The starting design is an antibody Fv modelled against a bacterial DUF1902 domain-containing protein. All structures and binding outcomes here come from computation, and none has been measured.

Target sequence: METIINIHIEKLPEGVYLATSEDIQGLVAQGRTISETLEIARDVAKKLIEAGQKNDNKEVHVQDSFDYPLVVGM

Starting design: VH: QVQLVQSGAEVKKPGSSVKVSCKASGYTDPLYLDSWVRQAPGQGLEYLGIIIPVVDQILYNEKFKGRVTITADKSTSTAYMELSSLRSEDTAVYYCARHRIKIKGKGKNTNVWGQGTMVTVSS VL: DVVMTQSPLSLPVTLGQPASISCRSSQSLVLYKGNTRLYWFQQRPGQSPRRLIYKASNRDSGVPDRFSGSGSGTDFTLKISRVEAEDVGVYYCMQDLHVHWTFGQGTKLEIK

Predicted starting complex, target first:
């Protein structure tokens, strides 16, 4: 089952990328590329959501339709 | 109801290290973030770093140039902060604080602080 | 780092009168759809900090309703509608939008 969270990406002065989320107020991920940062953010988000589900969690749905920006490495 | 109890005051010489502990009592909840904050005498609050034990994520304030090490022992619900190469300007009260992680607005929004640990660095 | 600037740094207030503390961030603290990453803390003399306000305007449990937070973007305000003796202390704004969470310099509230 899938769920959607919003991610904020920012490039830091050191040249690395930082991901945070208003949906998970402890999610922090850093990577050298946007793609790497998103992969780390996905893994961290999954682990945090799973940890919350062990406390009688309510899983969330996916919208029927939405726009999704796709970052492609070259 | 969570309480954070820190280790006792320490007096250290310049160049040495100090390790402060922060034990949580109460219910075990894996969705938390522990932060470390210090306050020099008469000064404001300054973050040292954070740890999210469930995902083994640790983030440091770059200002300390790798002198700070934050760890956690999940089995004892204890977080640790170690500051090395101590200088006189590291004299401060060191606090730990715990924040509940909320997912999509669900969960308690709690913030609890330890009592503080005075670290004095003097010759 | 996001720089948090408070004013005033010292705030003498007469008992029963209102008090207002300003906090300005070097960049917007408002996330997508209006979620604001701004917090207010109170530190009474000799005590650990205590969170008063989260997400700019929400009072923590047990915080008197004479405390209120407001603001958006980069400008935020903590107001005390009627200052009481127990309100003496230092007030800090804080942001948690980025990895390097930062505090304002603090505003020392005193009864004159």
């Amino acid at each position: 089952m899938e769920t959607i969270i919003n991610i904020h990406i920012e490039k830091l002065p050191e040249g690395v990328y930082l991901a945070t989320s208003e949906d998970i107020q402890g999610l922090v991920a850093q990577g050298r590329t946007i793609s790497e940062t998103l992969e780390i953010a996905r893994d961290v988000a999954k682990k945090l959501i799973e940890a919350g589900q062990k406390n009688d969690n309510k899983e969330v749905h996916v919208q029927d339709s939405f726009d999704y920006p796709l970052v492609v490495g070259m | 109801q969570v309480q954070l109890v820190q280790s006792g005051a320490e007096v250290k010489k310049p160049g040495s290290s100090v390790k402060v502990s922060c034990k949580a009592s109460g219910y075990t909840d894996p969705l938390y973030l522990d932060s470390w904050v210090r306050q020099a005498p008469g000064q404001g609050l300054e973050y040292l770093g954070i740890i999210i034990p469930v995902v083994d994520q640790i983030l440091y304030n770059e200002k300390f140039k790798g002198r700070v090490t934050i760890t956690a022992d999940k089995s004892t619900s204890t977080a640790y902060m170690e500051l090395s190469s101590l200088r006189s300007e590291d004299t401060a009260v060191y606090y730990c604080a715990r924040h509940r992680i909320k997912i999509k607005g669900k969960g308690k929004n709690t913030n609890v602080w330890g009592q503080g640990t005075m670290v004095t660095v003097s010759s | 780092d996001v720089v948090m600037t408070q004013s005033p740094l010292s705030l003498p207030v007469t008992l029963g009168q209102p008090a207002s503390i300003s906090c300005r961030s070097s960049q917007s603290l408002v996330l997508y759809k209006g979620n604001t990453r701004l917090y207010w803390f109170q530190q009474r003399p000799g005590q650990s900090p205590r969170r008063l306000i989260y997400k700019a305007s929400n009072r923590d449990s047990g915080v008197p309703d004479r405390f209120s937070g407001s603001g958006s973007g980069t400008d935020f305000t903590l107001k005390i509608s009627r200052v009481e003796a127990e309100d003496v202390g230092v007030y800090y704004c804080m942001q948690d939008l980025h990895v390097h969470w930062t505090f304002g310099q603090g505003t020392k509230l005193e009864i004159k």

Numbering is sequential along each chain. Heavy-chain Pro30, Leu31 and Val55 cover the target helix between Val44 and Gly52. In CDR-H3, heavy-chain Lys102 and Lys104 pair backbones with target Gln25 and Asp23, while heavy-chain Ile103 sits against target Ile24, Leu48 and Ile49. Light-chain CDR-L1 meets target Asn6 and Glu22. This is the first working design.

## Variant 1

Heavy-chain leucine 33 changes to asparagine and isoleucine 101 to threonine. Both old residues graze target Gly26, and the isoleucine also brushes Ile24 and Leu48. The variant ranks worse and is dropped. No reliable pose emerges, so lost hydrophobic support is only a possible explanation.

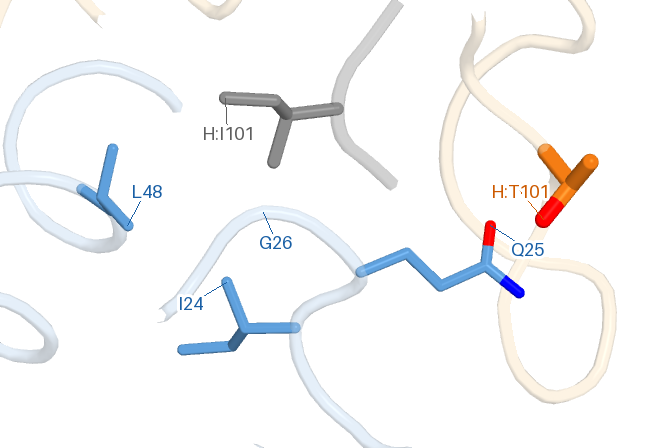
Heavy-chain isoleucine 101 to threonine, overlaid on the earlier pose, with the old side chain gray, the new orange, and target Ile24, Gly26 and Leu48 blue. Each close-up shows one of several predicted models, with close polar atoms joined by dashes; the text counts only contacts that most of the models share.

## Variant 2

Heavy-chain lysine 104 changes to phenylalanine and light-chain arginine 37 to tyrosine. The lysine hydrogen-bonds to target Thr3, Ile4 and Asp23; the arginine skims Glu22 and Gln25. The pair ranks better and becomes the working design.

The phenylalanine keeps the backbone pairing and lies against target Thr3, Ile5, Asp23 and Lys58, while the tyrosine hydrogen-bonds to Glu22. Light-chain His98 gains bonds to target His8 and Thr20. Either ring may improve the fit.

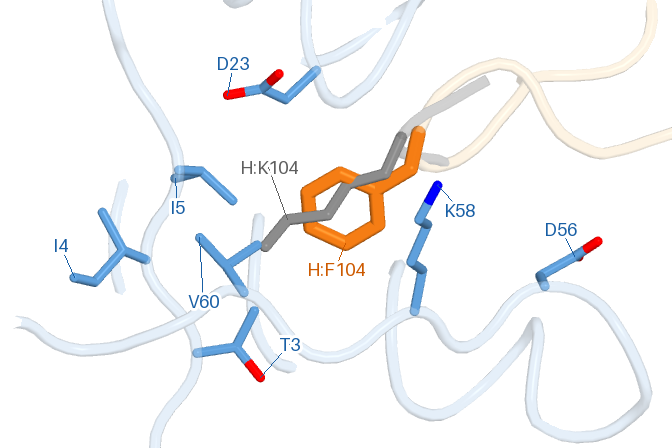
Heavy-chain lysine 104 to phenylalanine, with target Thr3, Ile5, Asp23 and Lys58.

## Variant 3

Heavy-chain lysine 102, backbone-paired with target Gln25, changes to glutamine, and heavy-chain glycine 107, without lasting contact, to tyrosine. The ranking hardly moves, and neither is kept. The pairing survives and the tyrosine reaches target Gly52, apparently without net benefit.

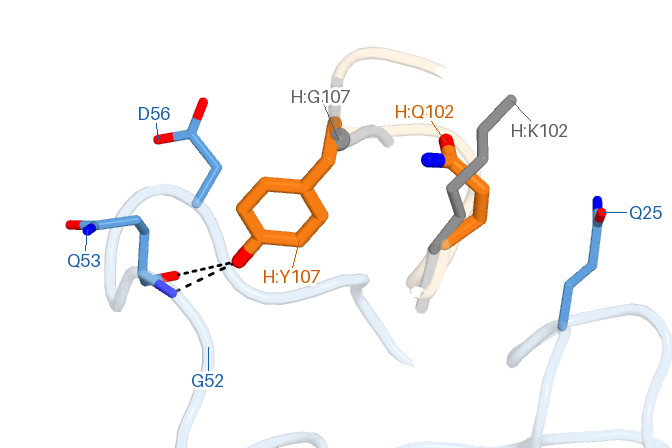
Heavy-chain lysine 102 to glutamine and glycine 107 to tyrosine, with target Gln25 and Gly52.

## Variant 4

Heavy-chain lysine 106, resting against target Asp56, changes to asparagine. This ranks about the same, so lysine stays. A new hydrogen bond to the Asp56 backbone may merely compensate for lost charge attraction.

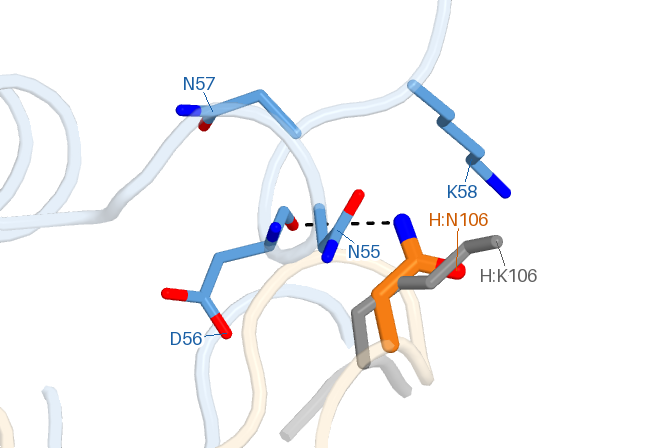
Heavy-chain lysine 106 to asparagine, beside target Asp56.

## Variant 5

Heavy-chain phenylalanine 104, touching target Thr3, Ile5, Asp23 and Lys58, changes to leucine. The change is expected to hurt and is discarded. Leucine holds Asp23 but loses the other partners, suggesting that this patch needs the ring's broader surface.

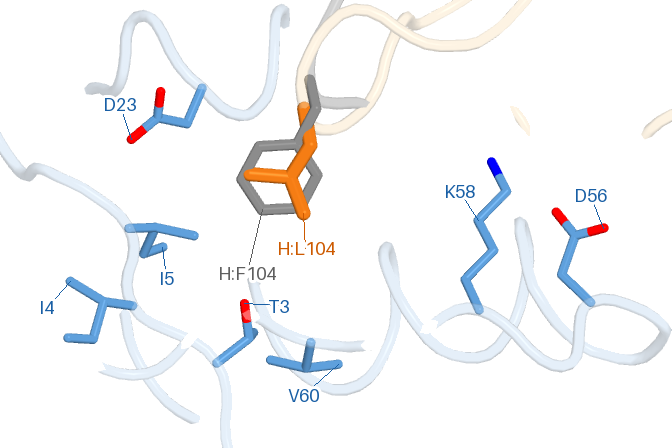
Heavy-chain phenylalanine 104 to leucine, with target Thr3, Ile5, Asp23 and Lys58.

## Variant 6

Heavy-chain valine 55, seated on target Val44, Lys47 and Leu48, changes to leucine. It ranks worse, and valine remains. Leucine touches the same residues, so local contacts do not explain the result. Farther away, light-chain His98 loses its bond to target His8.

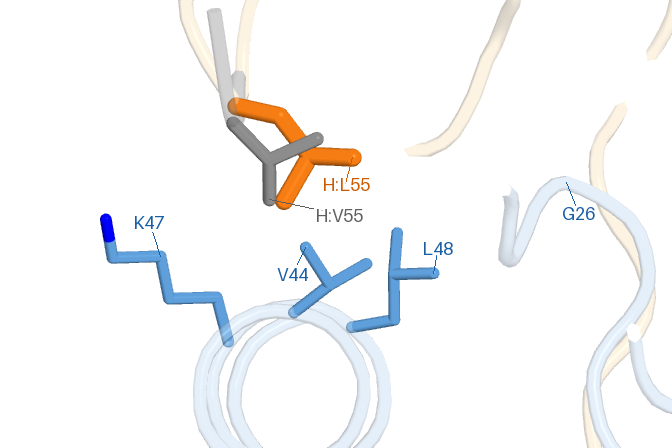
Heavy-chain valine 55 to leucine, with target Val44, Lys47 and Leu48.

## Variant 7

Heavy-chain glycine 105 changes to arginine and light-chain histidine 98 to methionine. The glycine grazes target Asp23; the histidine hydrogen-bonds to His8 and Thr20. Ranking worse, the pair is set aside. Arginine finds no stable partner, and methionine spreads over target His8, Glu10, Leu18 and Thr20 without those bonds. Losing either polar contacts or glycine's flexibility could be responsible.

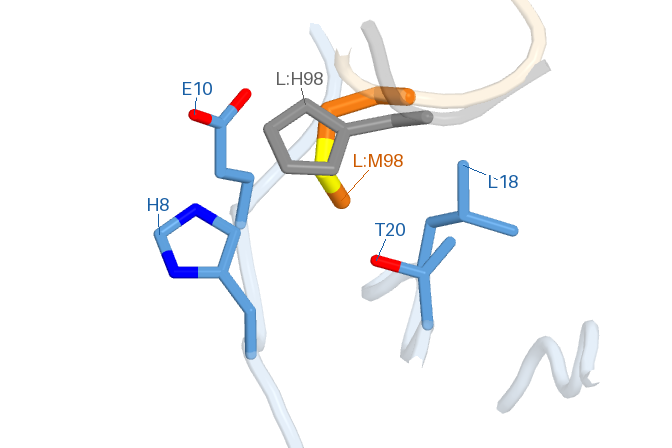
Light-chain histidine 98 to methionine, with target His8, Glu10, Leu18 and Thr20.

## Variant 8

Heavy-chain lysine 102, backbone-paired with target Gln25, changes to glutamine, this time alone. It ranks better and enters the working design. The pairing persists, and heavy-chain Ile58 gains a backbone hydrogen bond to target Gln30, so the benefit may be indirect. The tyrosine in variant 3 probably offset it.

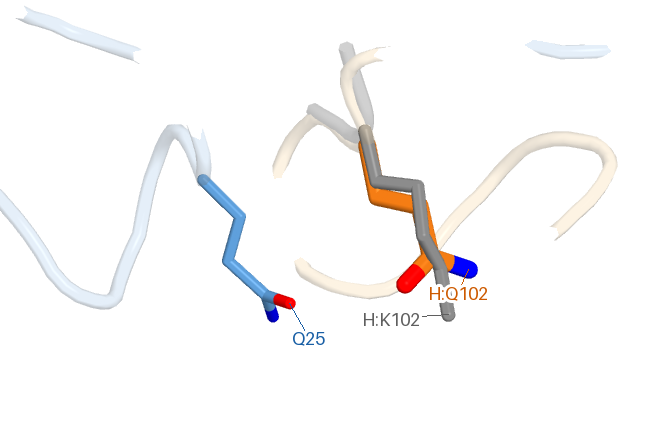
Heavy-chain lysine 102 to glutamine, beside target Gln25.

## Variant 9

Heavy-chain valine 55 changes to phenylalanine at its site on target Val44, Lys47 and Leu48. The ranking is level, and valine is retained. The ring keeps the same partners, which suggests that size alone does not explain leucine's result here.

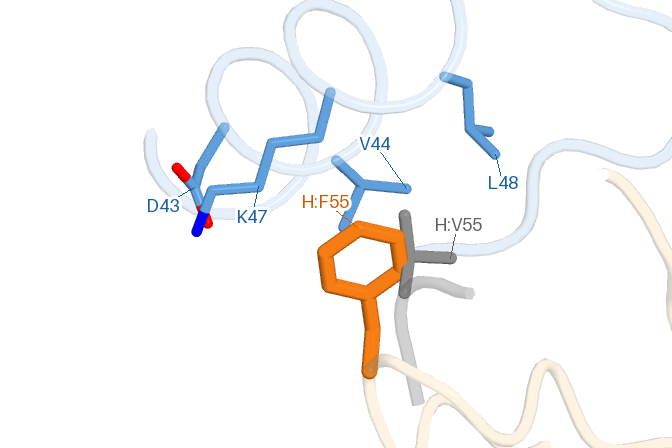
Heavy-chain valine 55 to phenylalanine, with target Val44, Lys47 and Leu48.

## Variant 10

Heavy-chain isoleucine 52, lying against target Val28, changes to arginine. This is expected to hurt and is not adopted. Arginine bonds to the target Gly26 backbone, but both it and heavy-chain Gln57 lose contact with target Val28. A charged group probably suits this nonpolar patch poorly.

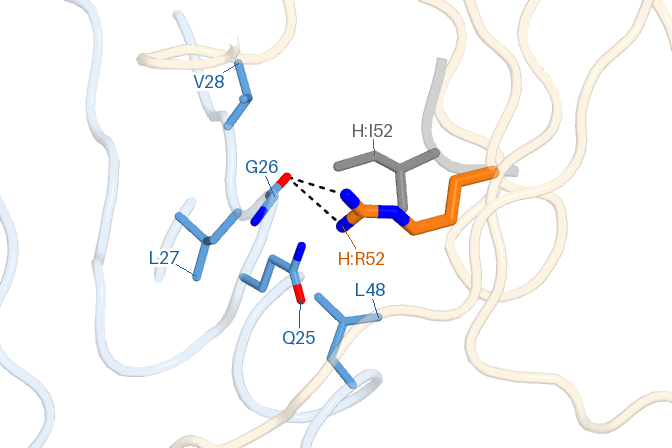
Heavy-chain isoleucine 52 to arginine, with target Gly26, Leu27 and Val28.

## Variant 11

Heavy-chain lysine 108 changes to arginine and light-chain histidine 98 to glutamine. The lysine has no regular partner; the histidine touches target His8 and bonds to Thr20. The variant ranks worse and is dropped.

Arginine remains unengaged. Glutamine keeps the bond but trades target His8 for Glu10 and Leu18, and light-chain His100 loses its bond to target Glu10. That rearrangement may be the cost, though neither change is isolated.

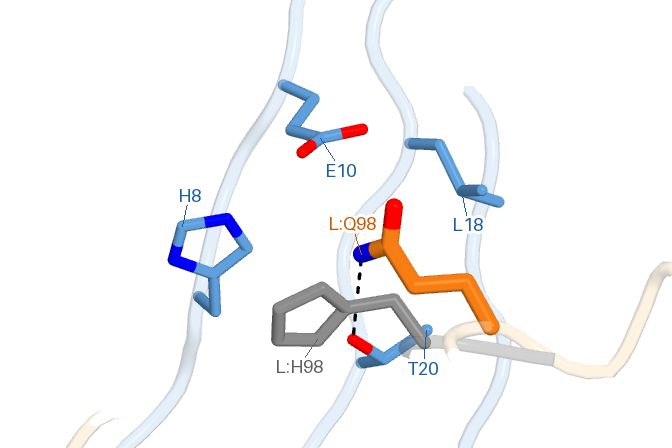
Light-chain histidine 98 to glutamine, with target His8, Glu10, Leu18 and Thr20.

## Variant 12

Light-chain tyrosine 32, which hydrogen-bonds to target Asn6 and touches Glu22, changes to arginine. With little difference in rank, tyrosine stays. Arginine makes only a backbone bond to target Glu22, so the ring's contacts seem replaceable.

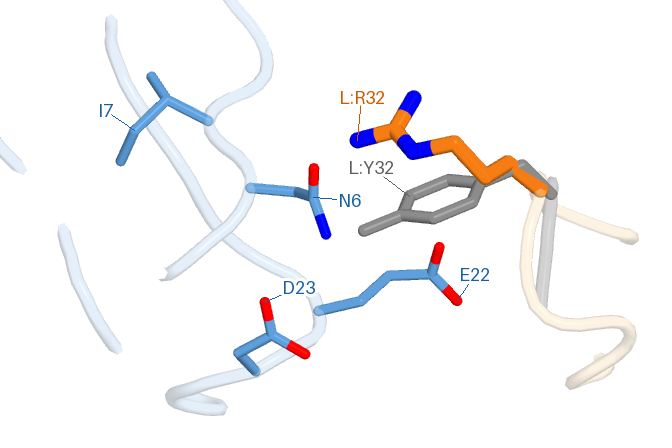
Light-chain tyrosine 32 to arginine, with target Asn6 and Glu22.

## Variant 13

Heavy-chain glutamine 57 changes to valine and lysine 106 to methionine. The glutamine spans target Val28 and Val44; the lysine now only brushes Asp56. Together they rank worse and are discarded. Valine scarcely reaches target Val28, while methionine meets Lys58. The shorter reach of valine is a plausible cause, but methionine may contribute.

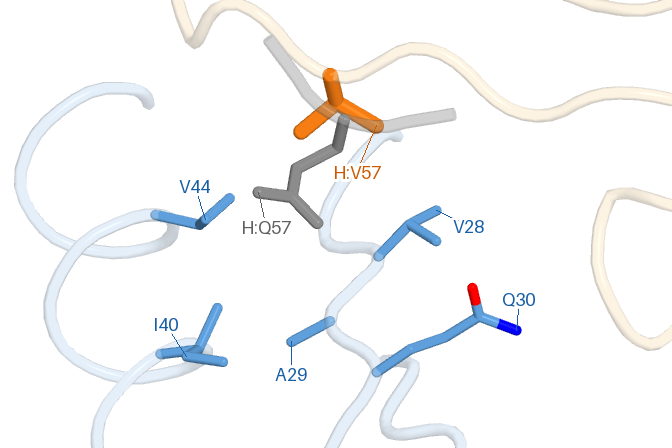
Heavy-chain glutamine 57 to valine, with target Val28 and Val44.

## Variant 14

Heavy-chain isoleucine 103, against target Ile24 and Leu48, changes to valine. The outcome is neutral, leaving the working design as it is. Valine touches target Ile24 and Ile49, apparently an adequate hydrophobic substitute.

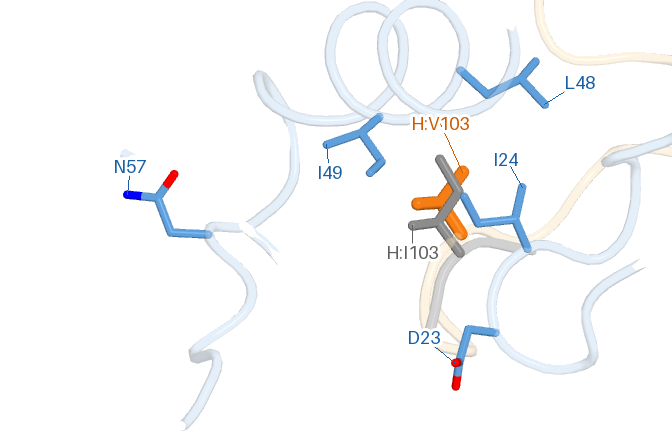
Heavy-chain isoleucine 103 to valine, with target Ile24, Leu48 and Ile49.

## Variant 15

Heavy-chain glutamine 102, backbone-paired with target Gln25, changes to tyrosine, and light-chain leucine 31, touching target Glu22, to histidine. This pair ranks far worse and is dropped.

Tyrosine keeps a backbone bond to target Gln25 and reaches Asp56; histidine touches His8 and bonds to Glu22. Meanwhile, heavy-chain Ile58 loses its bond to target Gln30. The binder may sit differently, but the contacts do not explain so large a fall.

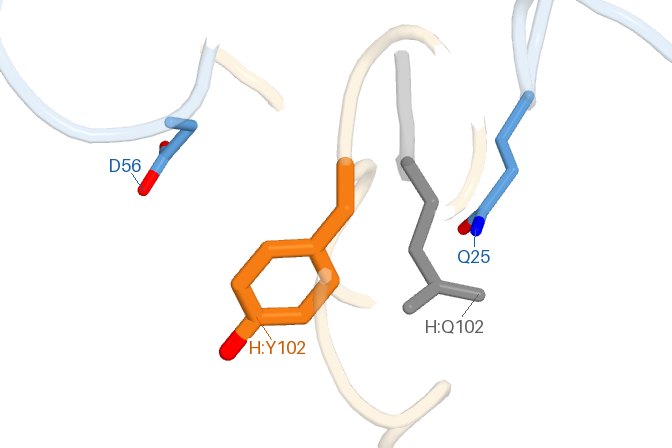
Heavy-chain glutamine 102 to tyrosine, with target Gln25 and Asp56.

## Variant 16

Heavy-chain isoleucine 58, whose backbone bonds to target Gln30, changes to leucine, and light-chain tyrosine 37, bonded to target Glu22, to glutamate. They rank about the same and are not kept. The backbone bond survives and glutamate disengages, while light-chain Tyr32 and Asn35 gain backbone bonds to target Glu22, perhaps compensating.

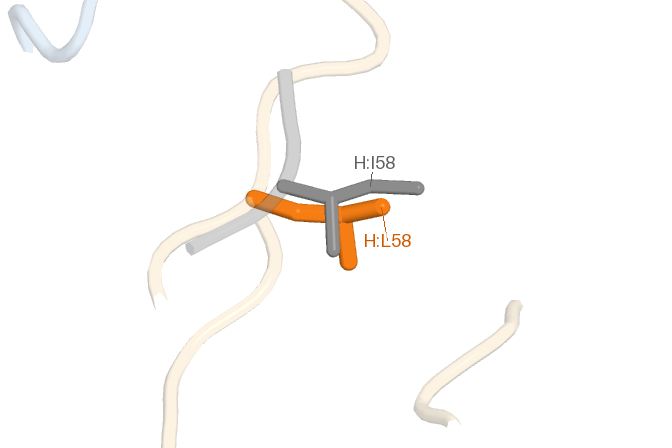
Heavy-chain isoleucine 58 to leucine, with no target residue near enough to draw.

## Variant 17

Heavy-chain leucine 33 changes to threonine and valine 54 to leucine. The old leucine skims target Gly26, and the valine Leu48 and Ala51. The pair ranks better and is carried forward.

Threonine settles against target Gly26, while the new leucine only brushes the helix. Heavy-chain Ile52, Leu59 and Ile101 gain contacts with target Leu27, Val28 and Leu48, respectively. The smaller threonine may allow closer seating, though the credit cannot be divided.

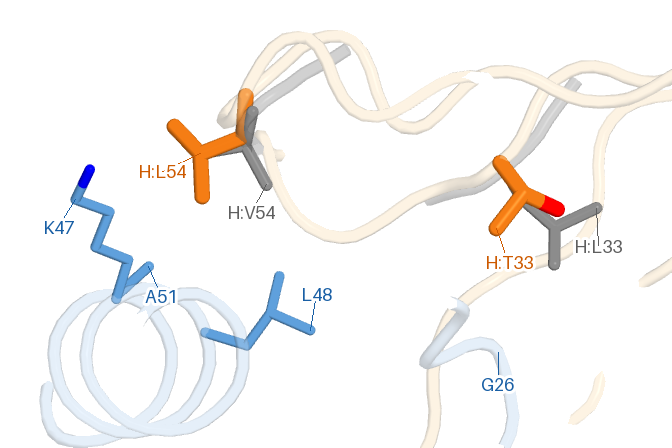
Heavy-chain leucine 33 to threonine and valine 54 to leucine, with target Gly26, Lys47, Leu48 and Ala51.

## Variant 18

Light-chain tyrosine 32, hydrogen-bonded to target Asn6, changes to phenylalanine. The change is expected neither to help nor to hurt, and tyrosine stays. The ring still rests on Asn6, so the hydroxyl appears dispensable.

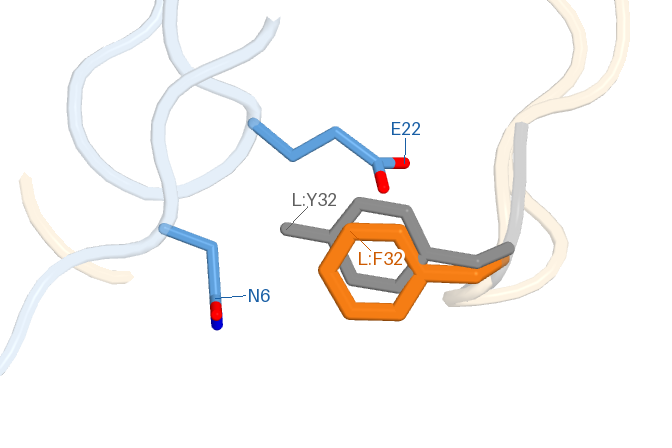
Light-chain tyrosine 32 to phenylalanine, with target Asn6 and Glu22.

## The resulting design

Variant 17 is the best overall. It carries heavy-chain Thr33, Leu54, Gln102 and Phe104 with light-chain Tyr37, and ranks far better than the start. Confidence in its predicted interface is moderate.

Final sequence: VH: QVQLVQSGAEVKKPGSSVKVSCKASGYTDPLYTDSWVRQAPGQGLEYLGIIIPLVDQILYNEKFKGRVTITADKSTSTAYMELSSLRSEDTAVYYCARHRIQIFGKGKNTNVWGQGTMVTVSS VL: DVVMTQSPLSLPVTLGQPASISCRSSQSLVLYKGNTYLYWFQQRPGQSPRRLIYKASNRDSGVPDRFSGSGSGTDFTLKISRVEAEDVGVYYCMQDLHVHWTFGQGTKLEIK

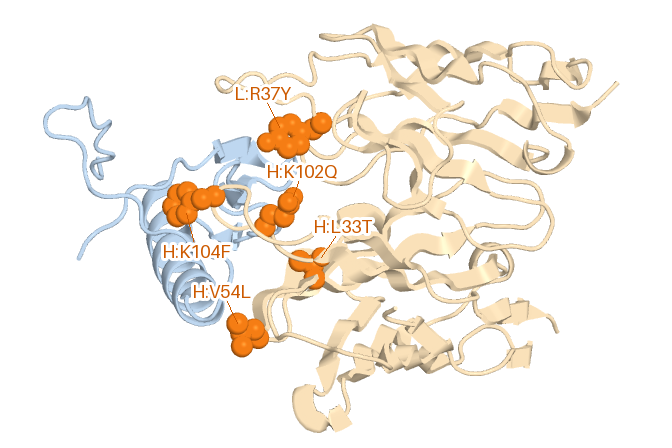
The final complex, with the target pale blue, the binder pale orange, and side chains differing from the start as orange spheres.

The predictions favor a CDR-H3 that pairs backbones with target Asp23 and Gln25. Its preferred side chains are glutamine at heavy-chain 102, isoleucine or valine at 103, and phenylalanine at 104, where the ring covers target Thr3 and Ile5.

Around target Gly26 to Val28 and the neighboring helix, they favor hydrophobic heavy-chain residues at 31, 52, 55, 59 and 101, the reach of Gln57, and Thr33 together with Leu54. Light-chain His98 supplies a polar contact to the target strand around His8 and Glu10, whereas light-chain 32 and 37 appear tolerant.

The single changes predicted to hurt are arginine at heavy-chain 52 and leucine at 55 or 104. Paired changes also argue against replacing light-chain His98, combining heavy-chain Asn33 with Thr101 or Val57 with Met106, and above all combining heavy-chain Tyr102 with light-chain His31.